# Shaping a minibinder for an RNA 2',3'-cyclic phosphodiesterase

The target, an RNA 2',3'-cyclic phosphodiesterase from Eubacteriales: MQNLRLFIAIDVPDSLKNSLTELQRTIFADSSVKLVEQQNLHLTLKFLGETPGDKCPDIVQAMQQTVIGCPPFQLRLHGLGIFPTRGNPKVVWVGIGGARGKLITLQQNLEQNLAGFGFPVEGRKYSPHLTLGRLREPLNLNQLQTNIGRYREQEFGAWQVSAIKLMQSTLTKAGPIYKVLATIPLG

The starting design, a helical minibinder of 67 residues: RELEYDGFEDELREFFRSVKDPKDYTFSNFVKFLEEKGYDFDDMEYSFLQEWMFENLEEIAEDVYSE

Here is the predicted structure of the unmutated complex.
């Protein structure tokens, strides 16, 4: 069984992906940016990394345990940020609001359930975000900071989280291709 | 020593050159490597570093091994 490059994520609906793609065009016009492609826009819960494919049933079981007693909840796309905030920015991201506490609890439960199957718990706090693009360089910092300031408090939409997904990533010259291996509905 | 994002790619290439066994190309080992160089990470920095490594690991490894 080959190793698979895996992560667990929450989908963003197509209507919000369309809005995010328009935002990307607005803030990154004619810039040297590796944009996250529309089909790849997502909210990551956990990176599993290189994982033997025969571990997928255990991962799915941990995901199934995680969603027990967790009804669907609403999240919001809110605000625009950069990383790092000092020096040359390399990542532009959208913040996550709404039932953020429920999201963090869900992620913590996922960590604990995966630990029962041998997947290490992260030692750092989960910091939810949605990556829009990665800046190459050099960058026109003044224009980027103007755009960040304009959208710092902007609402980009809300949606109901109704499932978590096990995703496989395959790297290509054109960027990553994501494949859904399992969809686990919230209870 | 604060993390400057410009150093991520250079640091990851140095990490790959310093590690002889591919089984040691792990995020945990990369963080340890950076901490030995004096980097200190907050939770946000850690999160973006993990995401960045996940997305760039294979491409940078290929570049290093093609040298």
């Amino acid at each position: 069984m080959q190793n698979l490059r895996l992560f667990i994520a929450i989908d963003v609906p197509d209507s919000l992906k369309n809005s995010l793609t328009e935002l990307q065009r607005t803030i990154f016009a004619d810039s040297s940016v590796k944009l996250v492609e529309q089909q790849n826009l997502h909210l990551t819960l956990k990176f599993l990394g290189e994982t033997p494919g025969d571990k997928c049933p255990d991962i799915v079981q941990a995901m199934q345990q995680t969603v027990i007693g967790c009804p669907p909840f609403q999240l919001r796309l809110h605000g625009l940020g950069i990383f790092p905030t000092r020096g040359n920015p390399k990542v532009v991201w959208v913040g996550i609001g709404g039932a953020r506490g429920k999201l963090i609890t869900l992620q913590q439960n996922l960590e604990q359930n995966l630990a029962g199957f041998g997947f290490p718990v992260e030692g750092r706090k989960y910091s939810p975000h949605l990556t829009l693009g990665r800046l190459r360089e050099p960058l026109n910092l003044n224009q980027l900071q103007t755009n960040i300031g304009r959208y710092r408090e902007q609402e980009f939409g809300a949606w109901q989280v109704s499932a978590i997904k096990l995703m496989q990533s395959t790297l290509t010259k054109a960027g990553p291709i994501y494949k859904v291996l399992a969809t686990i509905p919230l209870g | 020593r604060e993390l400057e994002y410009d150093g991520f790619e250079d640091e990851l290439r140095e990490f790959f050159r310093s590690v002889k066994d591919p089984k040691d190309y792990t995020f945990s080992n990369f963080v340890k490597f950076l901490e030995e160089k004096g980097y200190d990470f907050d939770d946000m920095e850690y999160s973006f570093l993990q995401e960045w490594m996940f997305e760039n690991l294979e491409e940078i490894a290929e570049d290093v091994y093609s040298e």

The target's strands present aromatic side chains, including Phe7, Phe47, Phe83 and Trp93, alongside polar His129 and Thr131 and charged Arg5, Glu50, Lys90 and Arg134. A loop carrying Pro120 through Lys125 borders the site. The binder meets this surface mainly with helix 3.

All structures here are computed, and all effects on binding are estimated by a model rather than measured. Each variant is made from the running best and compared with it.

## The middle of helix 3

What happens with S47Q, which lengthens a small polar side chain in binder helix 3?

Result: The replacement is predicted to be tolerated, with essentially no change, and is not kept. Ser47 only grazes target Ser127 and His129. Glutamine rests against these residues and Tyr126 and hydrogen-bonds to the Ser127 backbone, yet the added contact brings no evident benefit.

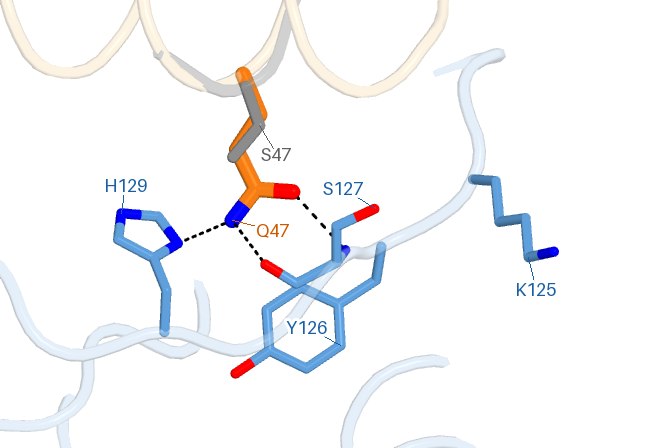
S47Q near target Lys125, Tyr126, Ser127 and His129, with the old side chain gray, the new one orange and target residues blue. Only one of the repeated predictions is pictured each time, with dashes for its possible hydrogen bonds; the text counts only contacts that most of the models share.

What about E51D, which keeps the charge of a helix 3 residue but shortens it?

Result: This variant is predicted to be damaging and is dropped. Glu51 lies against target Phe47, hydrogen-bonds to His129 and Thr131, and forms a salt bridge with Arg134. The variant cannot be placed reliably, so insufficient reach is only a plausible explanation.

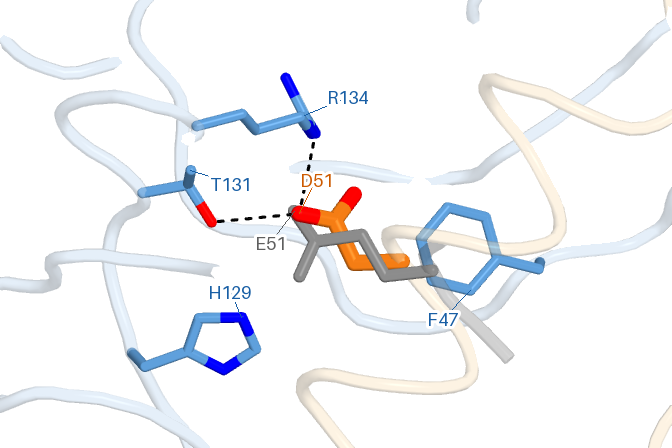
E51D with target Phe47, His129, Thr131 and Arg134.

## The aromatic surfaces

How does F8W, a larger ring in binder helix 1, fare?

Result: It is predicted to be strongly advantageous, and Trp8 enters the running best. Phe8 hardly reaches target Phe83, whereas tryptophan packs against it, probably because the broader ring spans the gap. Elsewhere, binder Asp40 gains a salt bridge with target Arg124.

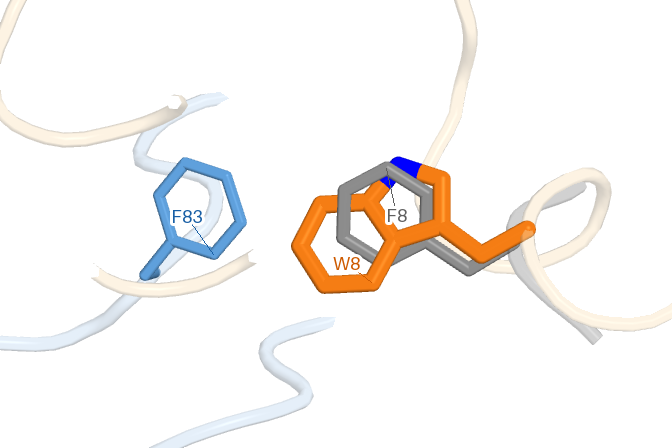
F8W beside target Phe83.

What if W8R in helix 1 is combined with F54H in helix 3?

Result: The pair is predicted to be severely damaging and is discarded. In the running best, Trp8 meets target Phe83, while Phe54 nestles among target Arg5, Leu6, Phe7, Phe47, Gly49 and Ser169. Both replacements bring polarity to aromatic surfaces, but the variant yields no dependable structure, and neither can be blamed alone.

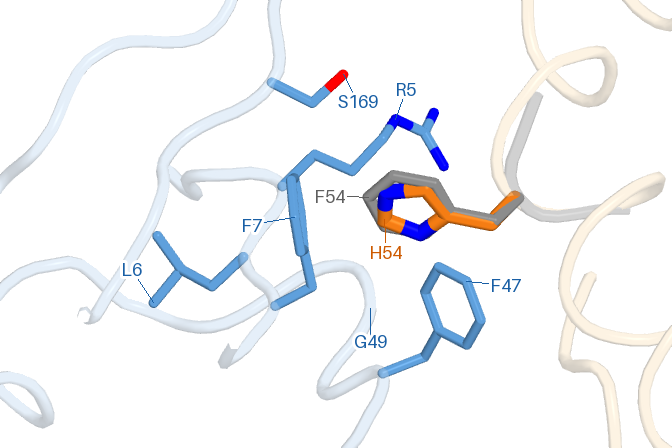
F54H among target Arg5, Phe7, Phe47 and their neighbors.

Does F54Y, which adds just a hydroxyl to that helix 3 ring, make a difference?

Result: Tyrosine is predicted to be damaging, so Phe54 stays. The backbone hydrogen bond to target Arg5 survives, as does packing with Arg5, Phe7 and Phe47, but contact with Leu6, Gly49 and Ser169 is lost. The hydroxyl may keep the ring from seating fully.

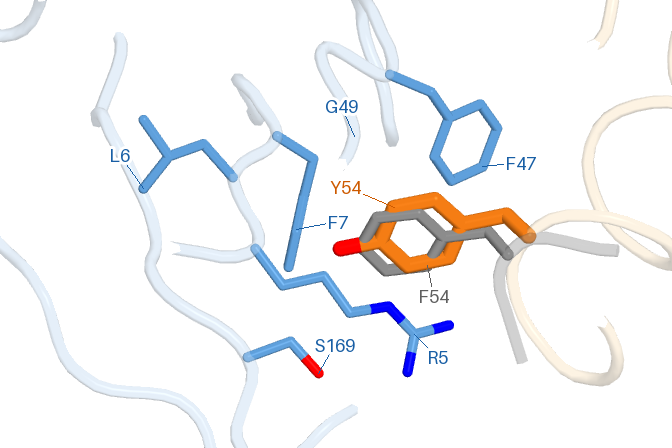
F54Y with target Arg5, Leu6, Phe7, Phe47, Gly49 and Ser169.

## Charges along helix 3

What follows from D43S, which removes a negative charge early in helix 3?

Result: The change is predicted to be damaging and is set aside. Serine retains the aspartate's contact with target Lys125 and adds a hydrogen bond to Ser127, so the contacts do not explain the loss. Perhaps a negative charge suits the basic loop nearby.

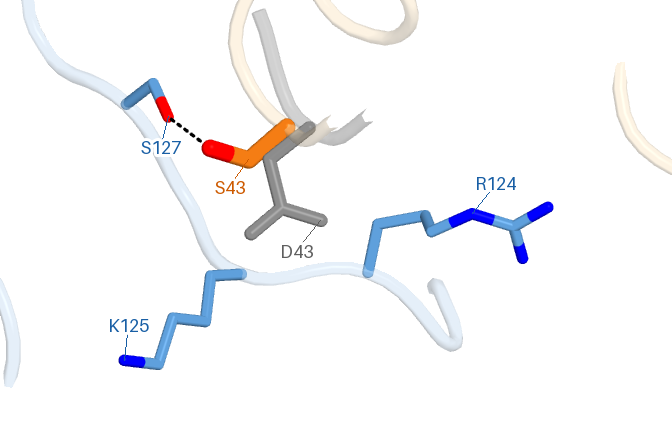
D43S near target Arg124, Lys125 and Ser127.

And E51T, which puts a short, neutral, branched residue in the middle of the helix?

Result: Threonine is predicted to be severely damaging, and Glu51 remains. It still touches target Phe47 but loses the hydrogen bonds to His129 and Thr131 and the salt bridge with Arg134. Binder Asp40 also loses its bridge to target Arg124. Together with E51D, this suggests that both length and charge matter.

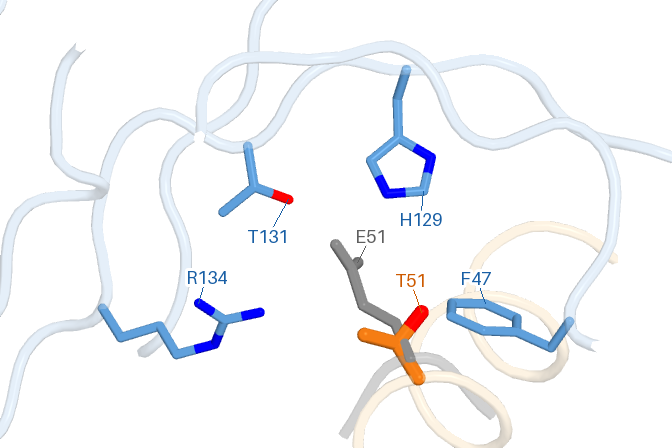
E51T facing target Phe47, His129, Thr131 and Arg134.

How do E58R and D63S, which make the far end of helix 3 less negative, work together?

Result: They are predicted to be advantageous, and both are carried forward. Glu58 sits near the like charge of target Glu50, whereas Arg58 packs against that residue and forms a salt bridge. Binder position 63 makes no lasting contact before or after. Turning repulsion into attraction is a likely explanation, although neither replacement is tested alone.

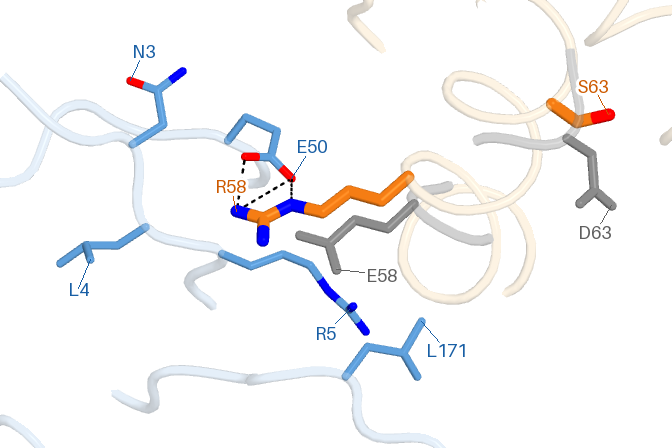
E58R and D63S, shown with target Asn3, Arg5, Glu50 and Leu171.

## Across the target's strands

What comes of pairing D6E, a longer acid in helix 1, with F54Y?

Result: This combination is predicted to be severely damaging and is not adopted. Beforehand, Asp6 forms a salt bridge with target Lys90, and Phe54 occupies the pocket by target Phe7 and Phe47. The new arrangement is too uncertain to interpret. F54Y is unfavorable alone in an earlier background, but the share due to D6E is unknown.

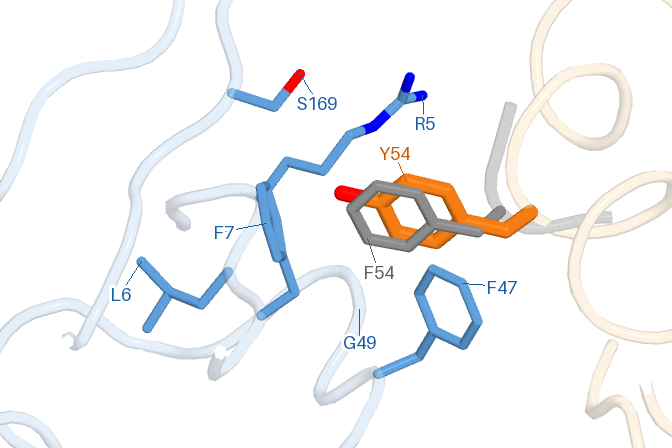
F54Y surrounded by target residues including Arg5, Phe7 and Phe47.

What does a hydroxyl do on another helix 3 ring, in F48Y?

Result: Its effect is predicted to be severely damaging, leaving the running best unchanged. Phe48 sits against target Phe83, Val91, Trp93 and His129. Burying a hydroxyl in this largely nonpolar patch may be costly, though there is no trustworthy structure of the variant to check.

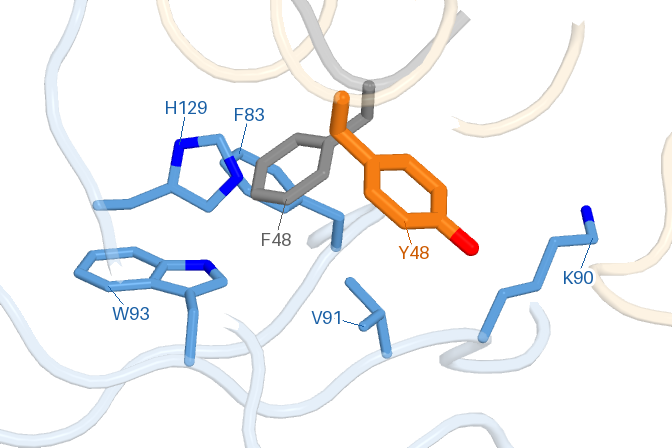
F48Y with target Phe83, Lys90, Val91, Trp93 and His129.

Suppose Q50N shortens an amide side chain in helix 3: what then?

Result: Asparagine is predicted to be advantageous and joins the running best. Like glutamine, it touches target Phe47 and hydrogen-bonds to Glu122, so its own contacts do not explain the gain. Binder Ser28 now meets target Pro120, which may reflect a small shift in seating.

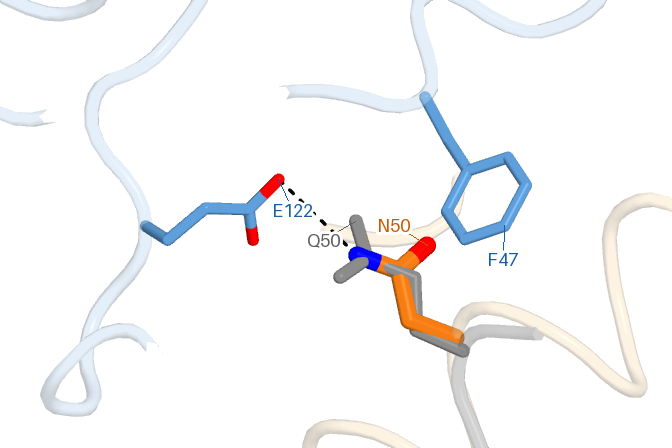
Q50N beside target Phe47 and Glu122.

What if N50Q restores the longer amide while F54I replaces a ring with a branched side chain?

Result: The variant is predicted to be severely damaging, so Asn50 and Phe54 stay. Both normally touch target Phe47, and no reliable placement emerges for their replacements. N50Q undoes a gain, and isoleucine may fill the ring's pocket poorly, but its separate effect is untested.

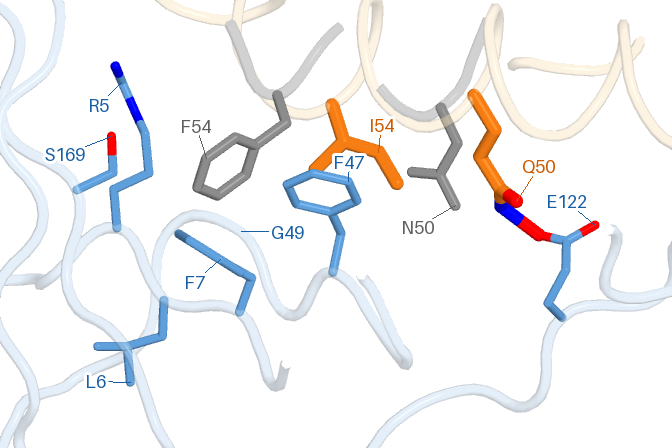
F54I and N50Q with target Arg5, Phe7, Phe47 and Glu122.

How does E55R, another charge reversal in helix 3, turn out?

Result: This reversal is predicted to be severely damaging and is rejected. Glu55 only skims target Arg5, Arg134, Leu171 and Tyr178, while arginine presses its positive charge against Arg134. Repulsion may shift the binder: its Phe27 gains contact with target Glu122, but its Ser28 leaves Pro120, Asp40 loses its salt bridge, and Phe54 loses its backbone hydrogen bond.

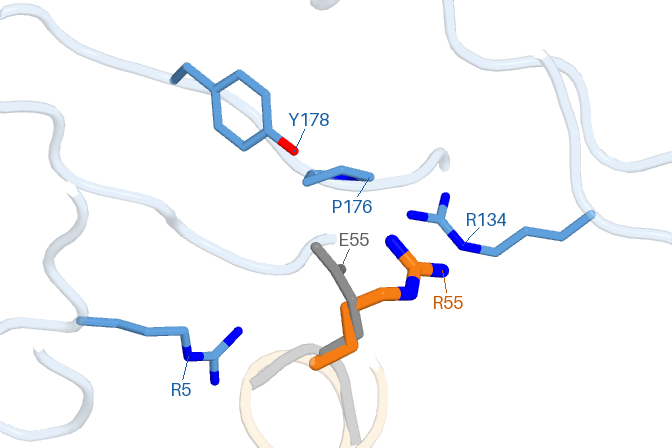
E55R near target Arg5, Arg134, Pro176 and Tyr178.

Back in helix 1, what is the effect of a smaller aromatic residue, W8Y?

Result: Trp8 is retained, because tyrosine is predicted to be severely damaging. The packing against target Phe83 disappears, and no stable contact takes its place. Since phenylalanine also falls short here, the size and shape of tryptophan seem to matter more than aromatic character alone.

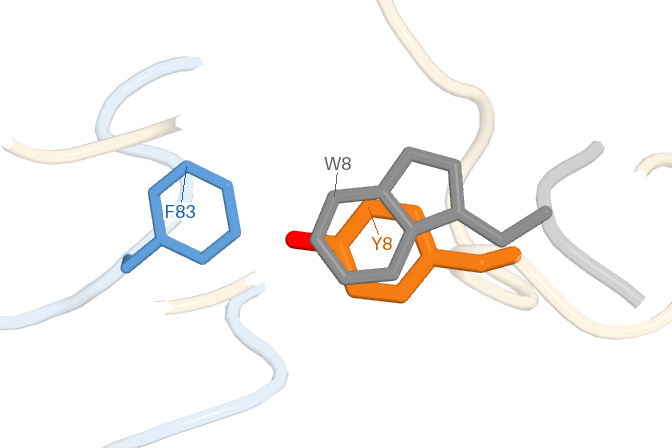
W8Y with target Phe83.

How does F48Y behave now that helix 3 carries Asn50?

Result: Again it is predicted to be severely damaging and is dropped. Tyrosine keeps contact with target Phe83 and Val91 but trades Trp93 and His129 for Lys90, which loses its salt bridge to binder Asp6. The hydroxyl appears to steer the ring out of its seat.

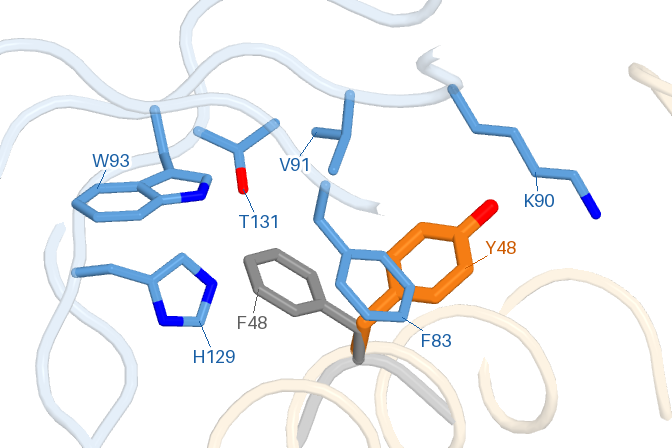
F48Y among target Phe83, Lys90, Val91, Trp93, His129 and Thr131.

## The rim and the bordering loop

What does S47N, an amide shorter than the earlier glutamine, do in helix 3?

Result: It is predicted to be tolerated, making no appreciable difference, and Ser47 stays. Where serine makes glancing contact, asparagine hydrogen-bonds to the backbone of target Lys125 and Ser127 and rests on Tyr126 and Ser127. Binder Met44 also reaches target Phe83. The new bonds may merely repay the cost of displacing water.

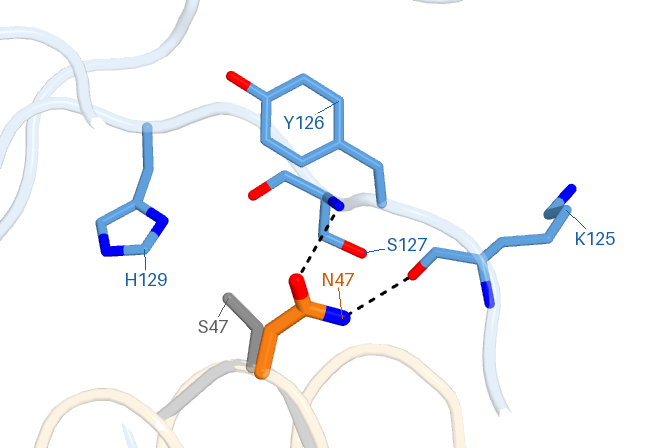
S47N alongside target Lys125, Tyr126, Ser127 and His129.

What happens when Y5R adds a charge to helix 1 and E55D shortens an acid in helix 3?

Result: Together they are predicted to be severely damaging, and neither is kept. Tyr5 lies against target Phe83 and Lys90, whereas its replacement finds no steady partner. Asp55 turns a fleeting contact with target Arg134 into a salt bridge, and binder Trp8 gains contact with Lys90. However, binder Asp6 and Asp40 lose their salt bridges, and Ser28 leaves target Pro120. Losing the tyrosine may dominate, but the replacements are not separated.

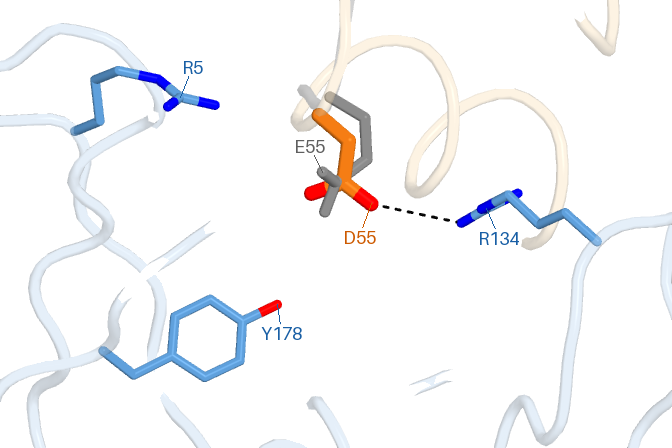
E55D near target Arg5, Arg134 and Tyr178.

What about S28H, which places a polar ring in binder helix 2?

Result: Histidine is predicted to be advantageous and is kept. It preserves the serine's contact with target Pro120 and adds a hydrogen bond to Glu122, probably through its longer reach.

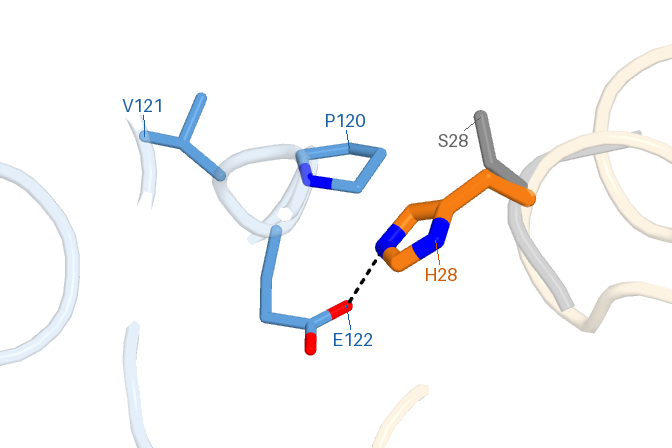
S28H beside target Pro120, Val121 and Glu122.

## The whole interface

The overall best design carries F8W, S28H, Q50N, E58R and D63S. Its interface is modelled with confidence, and the combined changes are predicted to be strongly advantageous over the start.

Its sequence: RELEYDGWEDELREFFRSVKDPKDYTFHNFVKFLEEKGYDFDDMEYSFLNEWMFENLREIAESVYSE

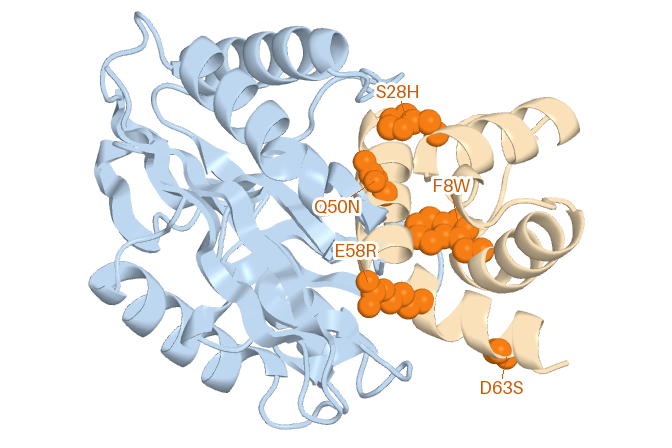
The final complex, with the target pale blue, the binder pale orange and side chains that differ from the start as orange spheres.

What does this target want from a binder? The predictions favor closely fitted rings: tryptophan at binder position 8 against target Phe83, phenylalanine at 48 against Val91 and Trp93, and phenylalanine at 54 by Phe7 and Phe47. They also favor glutamate at 51, long enough to engage target His129, Thr131 and Arg134.

Around this core, the preferred binder residues are histidine at 28, reaching target Glu122, aspartate at 43 beside Lys125, and asparagine at 50 against Phe47. Arginine at 58, paired with target Glu50, is favored in company with Ser63, despite lying near target Arg5. Binder Tyr5 and Asp6 seem worth preserving near target Lys90, though that evidence comes from paired replacements.

The predictions argue against tyrosine at binder positions 8, 48 and 54, shorter side chains at 51, serine at 43, and a positive charge at 55 beside target Arg134. Extra hydrogen bonds from position 47 bring no expected gain, a reminder that a new contact helps only when it repays the cost of making it.